# Side-chain substitutions in a nanobody against a bacterial ribonuclease H-like protein

The target is a bacterial 14.7 kDa ribonuclease H-like protein.

Target sequence: MTLTIHIDGAARGNPGPAAFAAVFLQDGQLLLEEKQFVGKTTNNVAEYLALLHALRRAAQMGARRLHIFSDSELLVRQMTGVYQVRDPKLRQLYEQAQELVRQFEEVRLTHVPRKQNRQADKLCNQALDEAERLGLTDHHPS

Starting nanobody, numbered sequentially: EVQLVESGGGLVQAGGSLRLSCVASGISLSTSLNAWYRQPPGNERDWVATILPGVPLYADSVKGRFTVSRDNAKNTLYLQMNSLEPEDTATYYCWDFFDQIWGQGTLVTVSS

Folding the sequences together gives this model.
């Protein structure tokens, strides 16, 4: 089983209310869309949470080969070894992501412009909008 | 058959401490994203804390007072609550993202 996955992470503020999303496709056919408010954190943490979730869900779905698209250049360059991961919090997430990647036959991670990642971006914003409407953010009023 | 069961709530005086537990069955917490939420009487549900692989996140109102942790051997999520104030009075819920399931809640009442 081979999956194409689009991921996105977002925070409103740095740090601020944050969410991630993942869109799973097989042969161009939509299989699953997921979004989740995660609390207050940074954009980069949210992007890594999206990756970690995508890897875990893909494994549960029985996928062996993944092509993951992200509009986070930092995430892609760190995961492909082009950039060092110096931030201790990001380093912990990076190491867990690398461990999960090793469990697959192949994982390709490709950076795409935001306009080519619209559905994941939309889902992230929906999760943040819903969290705000439901009062799940610590700070408010709203 | 997936279930989350909270316990450890009760009545406590301001300044006191409580430790809440959330025991999971039918799922493993060890690789999931889990959270504590609370719902004050007559109010909406608020986010309290999220435990990620490696790094917990806290709402500003509880930072320094609350600690979330997880014991993978017992498949249990914990919330240690210190320096409690009446504003912490709420029903506390645990949440598992991977299976999108809530616990039934445990009531914490903090008296003046």
């Amino acid at each position: 089983m081979t999956l194409t996955i689009h991921i996105d992470g977002a925070a409103r503020g740095n740090p601020g209310p944050a969410a991630f999303a993942a869109v799973f496709l097989q042969d161009g056919q939509l299989l699953l869309e997921e979004k989740q408010f995660v609390g207050k954190t940074t954009n980069n943490v949210a992007e890594y949470l999206a990756l970690l979730h995508a890897l875990r869900r893909a494994a549960q779905m029985g996928a062996r080969r993944l092509h993951i698209f992200s509009d986070s250049e930092l995430l892609v360059r760190q995961m492909t070894g082009v950039y060092q991961v110096r931030d201790p919090k990001l380093r912990q997430l990076y190491e867990q992501a690398q461990e999960l990647v090793r469990q697959f036959e192949e994982v390709r991670l490709t950076h795409v412009p935001r306009k080519q990642n619209r559905q994941a971006d939309k889902l992230c914003n929906q999760a943040l909008d819903e969290a705000e409407r439901l009062g799940l953010t610590d700070h408010h009023p709203s | 058959e997936v279930q989350l069961v909270e316990s450890g709530g009760g009545l406590v005086q301001a300044g006191g401490s409580l430790r809440l537990s959330c025991v999971a069955s039918g799922i493993s917490l060890s690789t999931s994203l889990n959270a504590w939420y609370r719902q004050p009487p007559g109010n909406e549900r608020d986010w309290v804390a999220t435990i990620l692989p490696g790094v917990p996140l806290y709402a500003d109102s509880v930072k320094g007072r609350f600690t979330v942790s997880r014991d993978n051997a017992k498949n249990t999520l914990y919330l240690q609550m210190n320096s409690l104030e009446p504003e912490d009075t709420a029903t506390y819920y645990c949440w598992d993202f991977f299976d999108q399931i809530w616990g039934q809640g445990t009531l914490v009442t903090v008296s003046s």

All structures and outcomes described here are predictions from a structural model, plausible but unverified by experiment.

## 1. Pro53Glu/Phe97Leu

The Pro53Glu/Phe97Leu variant is predicted to outperform the starting nanobody in binding, and it becomes the template, the best design so far. In CDR2, Pro53 rests against target Arg56 and Gln96 and makes a backbone hydrogen bond to the latter. Glu53 gives up that bond but forms a salt bridge with Arg56 and meets target Leu52. In CDR3, Leu97 keeps phenylalanine's contacts with target Phe20, Gln36 and His53. The charge pairing is a plausible source of the gain, although neither substitution is tested alone.

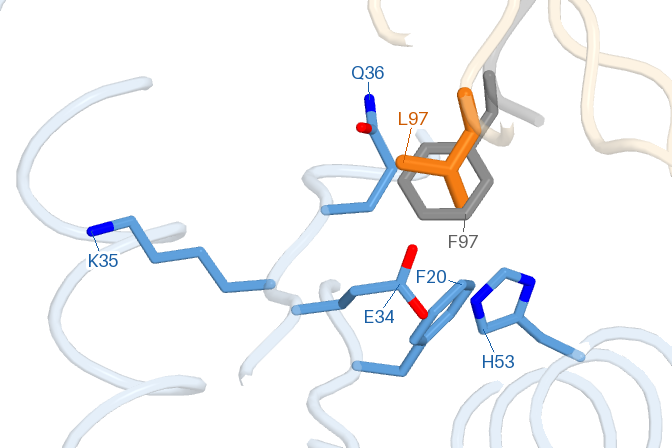
Phe97Leu near target Phe20, Gln36 and His53, with the old side chain gray, the new one orange and target residues blue. Dashes in these pictures mark polar contacts in a single prediction; only those that persist from model to model count as bonds in the text.

## 2. Thr50His

For the Thr50His variant, the interface is predicted to bind far worse, and the template stands. Thr50 in CDR2 hydrogen-bonds to the backbone of target Val38, which lies in a strand. With histidine, the complex cannot be modelled reliably. The larger ring may be unable to fit where the small hydroxyl-bearing side chain does.

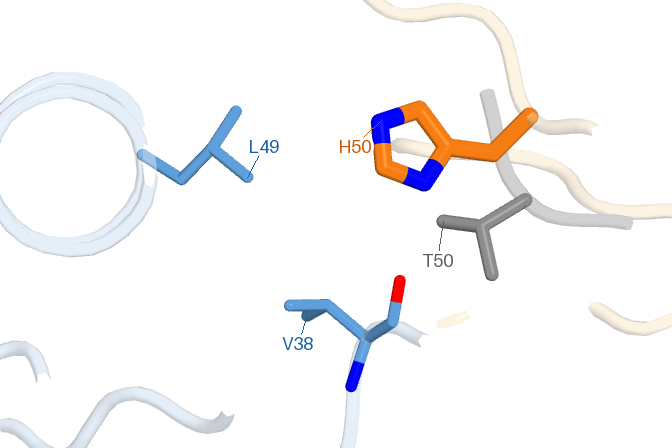
Thr50His beside target Val38 and Leu49.

## 3. Phe98Val

Phe98Val against the template: the advantage in predicted binding goes to the template. Phe98 in CDR3 lies along a target helix, contacting His53, Arg56, Arg57 and Gln60, with a backbone hydrogen bond to Arg57. Valine loses the bond and only grazes the helix, probably because it is too short.

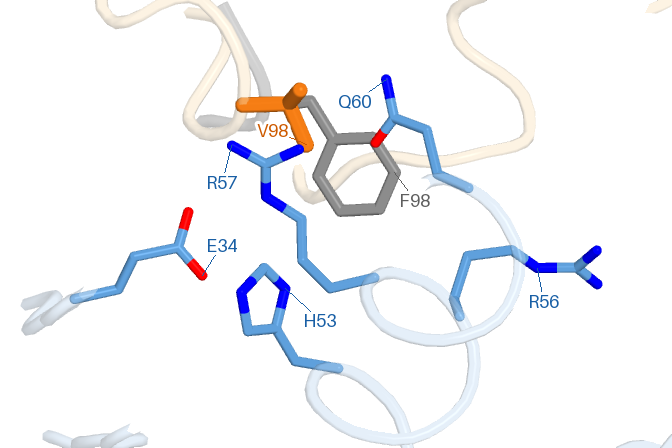
Phe98Val with target His53, Arg56, Arg57 and Gln60.

## 4. Phe98Met

The Phe98Met variant's predicted binding far outperforms the template's, and the substitution is carried forward. Met98 keeps the backbone bond to target Arg57 and leans on Arg57 and Gln60, while losing His53 and Arg56. In CDR2, Glu53 gains contact with target Gln96, and Val55 with target Gln92. A long, flexible side chain may let the nanobody settle differently, but the local contacts do not explain so large a gain.

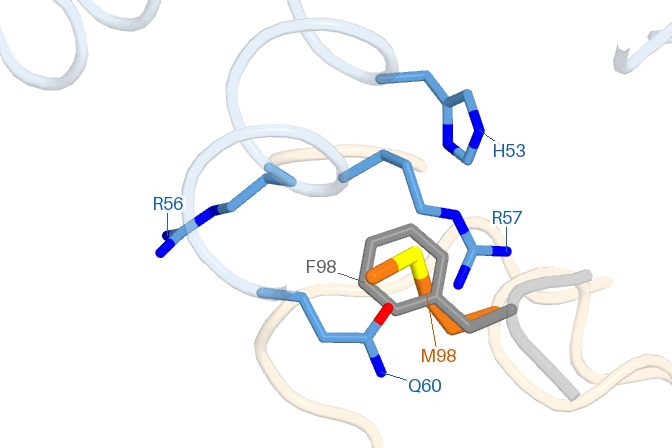
Phe98Met with target His53, Arg56, Arg57 and Gln60.

## 5. Thr50Leu/Pro56Glu

With Thr50Leu/Pro56Glu, the modelled interface binds far worse, so neither substitution is kept. Leu50 touches target Val38 but has no hydroxyl for bonding to its backbone. Also in CDR2, Pro56 only brushes target Lys89, and Glu56 finds no lasting partner. The lost hydrogen bond would fit the Thr50His result, though removing proline may also loosen the loop.

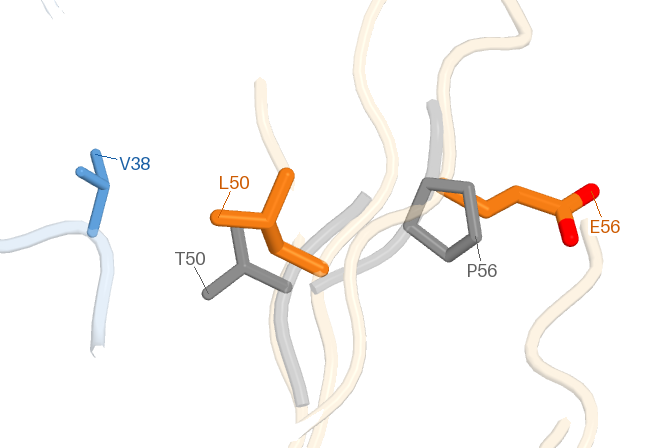
Thr50Leu/Pro56Glu, shown with target Val38.

## 6. Thr31Glu/Val55Phe

Between Thr31Glu/Val55Phe and the template, computed binding favors the variant, which becomes the new template. In CDR1, Glu31 adds a salt bridge to threonine's existing contact with target Arg56. In CDR2, Phe55 retains valine's contacts with target Gln92 and Leu93 and extends to Val45 and Lys89, covering a helical surface whose aliphatic groups suit an aromatic ring. Nanobody Met98 also picks up target His53 and Arg56. Either substitution could contribute.

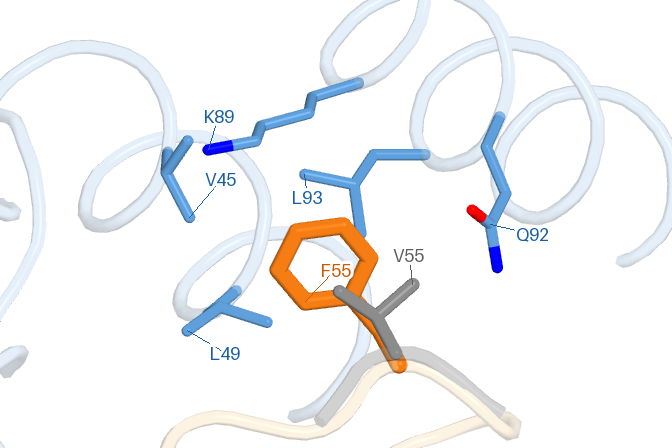
Val55Phe among target Val45, Leu49, Lys89, Gln92 and Leu93.

## 7. Phe55Val/Met98Ala

The Phe55Val/Met98Ala variant is expected to underperform the template by a wide margin and is set aside. Val55 withdraws from target Val45 and Lys89. Ala98 loses target His53 and Arg56 and the backbone bond to Arg57, which it now scarcely reaches. Both substitutions shrink a nonpolar side chain, so lost packing is the likely cost, although its division between the sites is unknown.

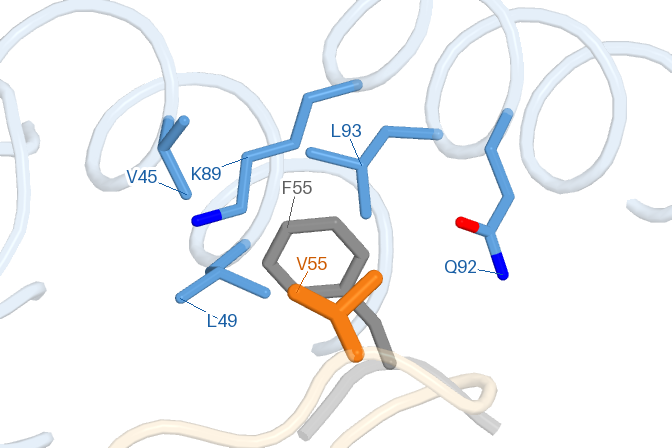
Phe55Val among target Val45, Leu49, Lys89, Gln92 and Leu93.

## 8. Leu33Phe/Leu52Tyr

For the Leu33Phe/Leu52Tyr variant, the interface is predicted to bind much more weakly, leaving the template in place. In CDR1, Phe33 keeps target Phe20 but trades Gln36 for Leu49 and His53. In CDR2, Tyr52 keeps target Leu52, leaves Leu49 and hydrogen-bonds to Arg56.

Nearby, nanobody Glu53 gains a backbone bond to target Gln96 but loses target Leu52, and Met98 loses target His53. The rings may displace their neighbors from an already close fit, at a cost that the new hydrogen bonds do not repay.

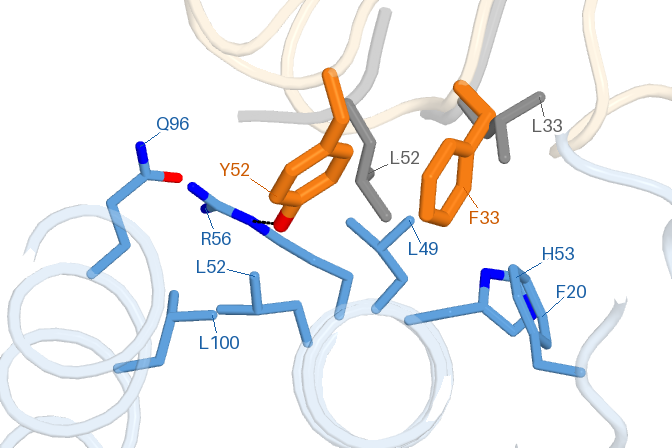
Leu33Phe/Leu52Tyr with target Phe20, Leu49, Leu52, His53 and Arg56.

## 9. Glu53Thr/Leu57Val

Glu53Thr/Leu57Val against the template: a large predicted advantage to the template. Thr53 gives up the salt bridge with target Arg56 and gains hydrogen bonds to Gln96. Leu57 in CDR2 sits against target Val38 and Thr41, whereas the shorter valine merely skims that strand. Nanobody Phe55 and Met98 also lose target Gln92 and His53, respectively. The lost charge pair, the looser packing or both may be responsible.

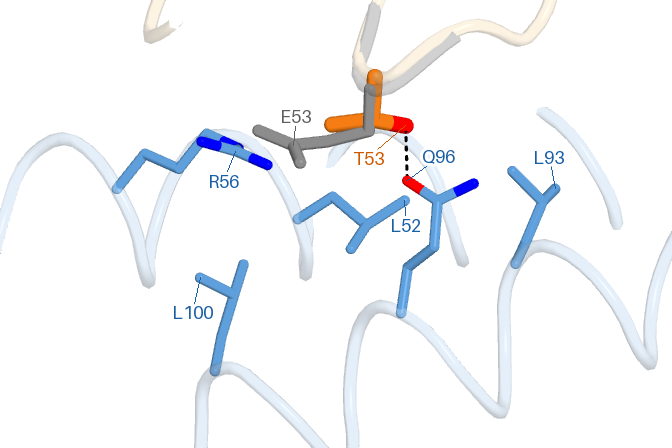
Glu53Thr with target Leu52, Arg56 and Gln96.

## 10. Phe55Tyr/Leu57Asn

In predicted binding, the Phe55Tyr/Leu57Asn variant falls far short of the template, which is retained. Tyr55 hydrogen-bonds to target Thr41 and contacts Val45 and Leu49, abandoning Lys89, Gln92 and Leu93. Asn57 replaces leucine's packing with a hydrogen bond to the target's Val38 backbone, while nanobody Thr50 loses its own bond there. In CDR3, Trp95 and Met98 also lose contacts. The added polar groups appear to rearrange the interface, finding partners at the expense of existing interactions.

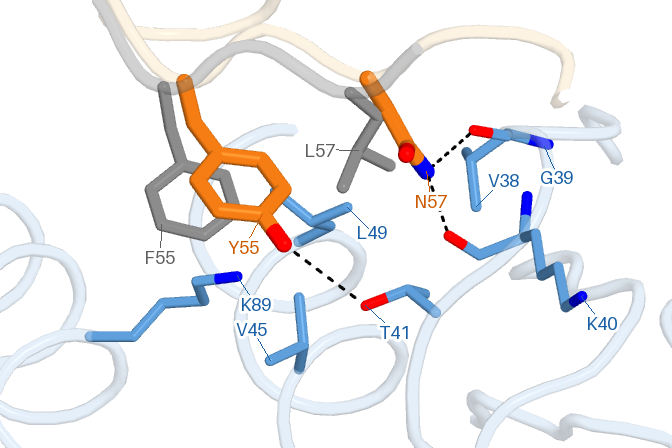
Phe55Tyr/Leu57Asn with target Val38, Thr41, Val45, Leu49 and Lys89.

## 11. Ser30Ala/Met98Phe

With Ser30Ala/Met98Phe, the modelled interface binds about as well as before, and the template is unchanged. Ser30 in CDR1 is marginally in touch with target Arg56, and alanine makes no persistent contact. Phe98 preserves methionine's interactions and adds target Gln60. Methionine's earlier advantage does not reappear, so it may depend on the surrounding residues or be masked by Ser30Ala.

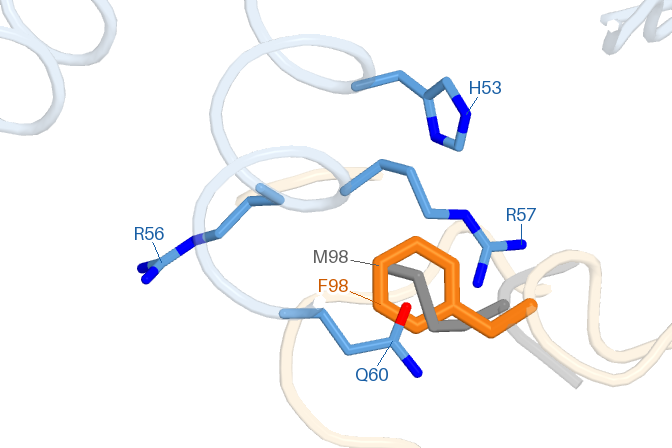
Met98Phe with target His53, Arg56, Arg57 and Gln60.

## 12. Glu31Lys

Glu31Lys against the template: roughly a tie in predicted binding, so Glu31 stays. Lysine still lies against target Arg56 but replaces the salt bridge with neighboring positive charges. Tolerance of this reversal suggests that the bridge contributes little, as is common where water screens charges. Indirectly, it points to Val55Phe as the likelier source of the gain in variant 6.

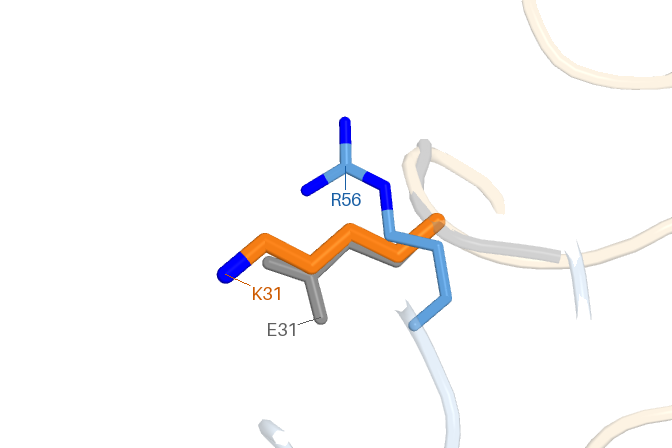
Glu31Lys beside target Arg56.

## 13. Ser30Thr/Leu33Ser

The Ser30Thr/Leu33Ser variant is predicted to underperform the template severely and is discarded. No dependable binding geometry emerges, so its contacts cannot be read. In the template, Ser30 hardly engages the target, while Leu33 nestles against target Phe20 and Gln36. Replacing that hydrophobic side chain with a small polar one is the more probable cause.

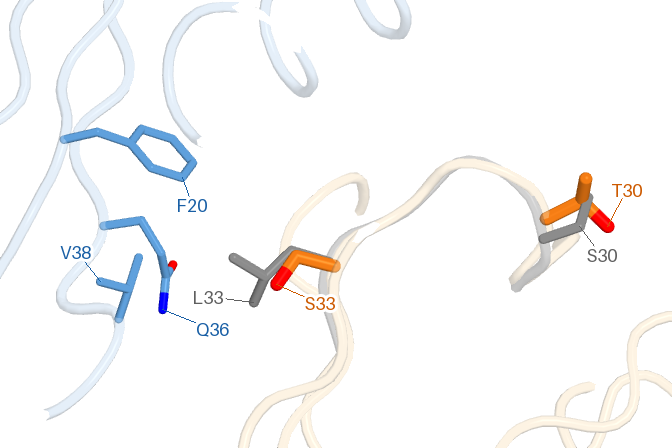
Leu33Ser/Ser30Thr laid onto the earlier design's pose, with target Phe20, Gln36 and Val38.

## 14. Trp95Phe

For the Trp95Phe variant, the interface is expected to bind much as the template's does, and Trp95 remains. This CDR3 tryptophan both rests against target Gln36 and hydrogen-bonds to it. Phenylalanine keeps the packing without the bond, and nanobody Leu33 loses its own contact with Gln36. An aromatic surface seems sufficient here.

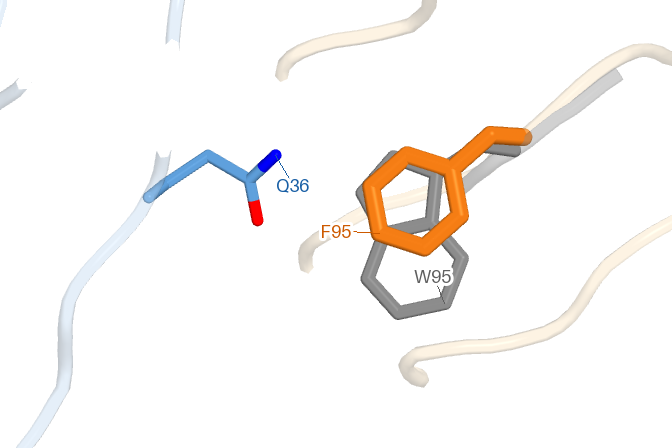
Trp95Phe beside target Gln36.

## 15. Leu33Gly/Leu57Ile

Between Leu33Gly/Leu57Ile and the template, computed binding strongly favors the template. Ile57 maintains leucine's contacts with target Val38 and Thr41, but Gly33 has no side chain with which to reach Phe20 or Gln36. Together with the serine variant, this implicates position 33, although a cost from isoleucine's different branching cannot be excluded.

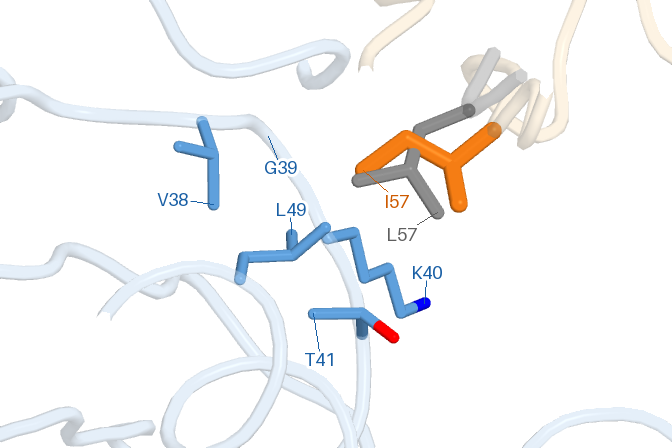
Leu57Ile with target Val38, Gly39, Lys40, Thr41 and Leu49.

## The resulting design

The best design is variant 6, which carries Thr31Glu/Pro53Glu/Val55Phe/Phe97Leu/Phe98Met. Its complex is modelled with confidence, and its predicted binding is far better than that of the starting nanobody.

Final sequence: EVQLVESGGGLVQAGGSLRLSCVASGISLSESLNAWYRQPPGNERDWVATILEGFPLYADSVKGRFTVSRDNAKNTLYLQMNSLEPEDTATYYCWDLMDQIWGQGTLVTVSS

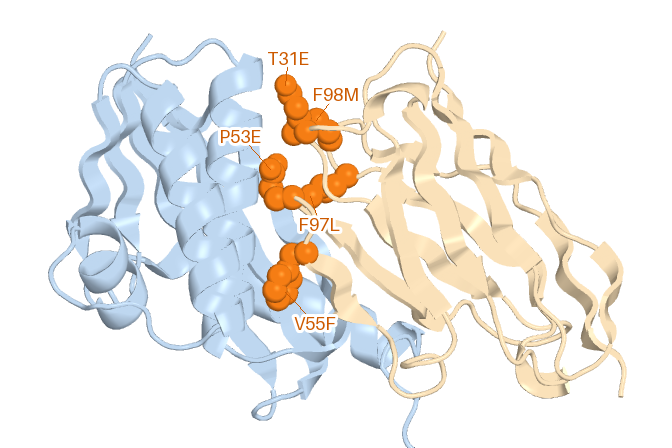
The final complex, with the target pale blue, the nanobody pale orange and side chains that differ from the start as orange spheres.

## What the target asks of a binder

The predictions favor well-fitted nonpolar side chains across the target's strands and helices. These are leucine at nanobody position 33 against target Phe20, leucine at 52 against Leu49 and Leu52, phenylalanine at 55 over Val45 and Leu93, and leucine at 57 against Val38 and Thr41. Leu97 also covers target Phe20, and position 98 calls for the reach of methionine or phenylalanine along the helix bearing Arg57. Most of these preferences are inferred from paired substitutions, so individual contributions remain uncertain.

Among polar interactions, the predictions favor keeping Thr50 bonded to the target's Val38 backbone and, more tentatively, Glu53 paired with target Arg56. The charge at position 31 and the hydrogen bond from position 95 appear dispensable. Framework residues Tyr37, Trp47 and Asp60 also meet the target, the last through a salt bridge with Lys40, but their importance is untested.

The changes to avoid, by these predictions, are enlarging position 50, shortening 33, 55, 57 or 98, introducing rings at 33 and 52 together, and exchanging the nonpolar packing at 55 and 57 for new hydrogen bonds.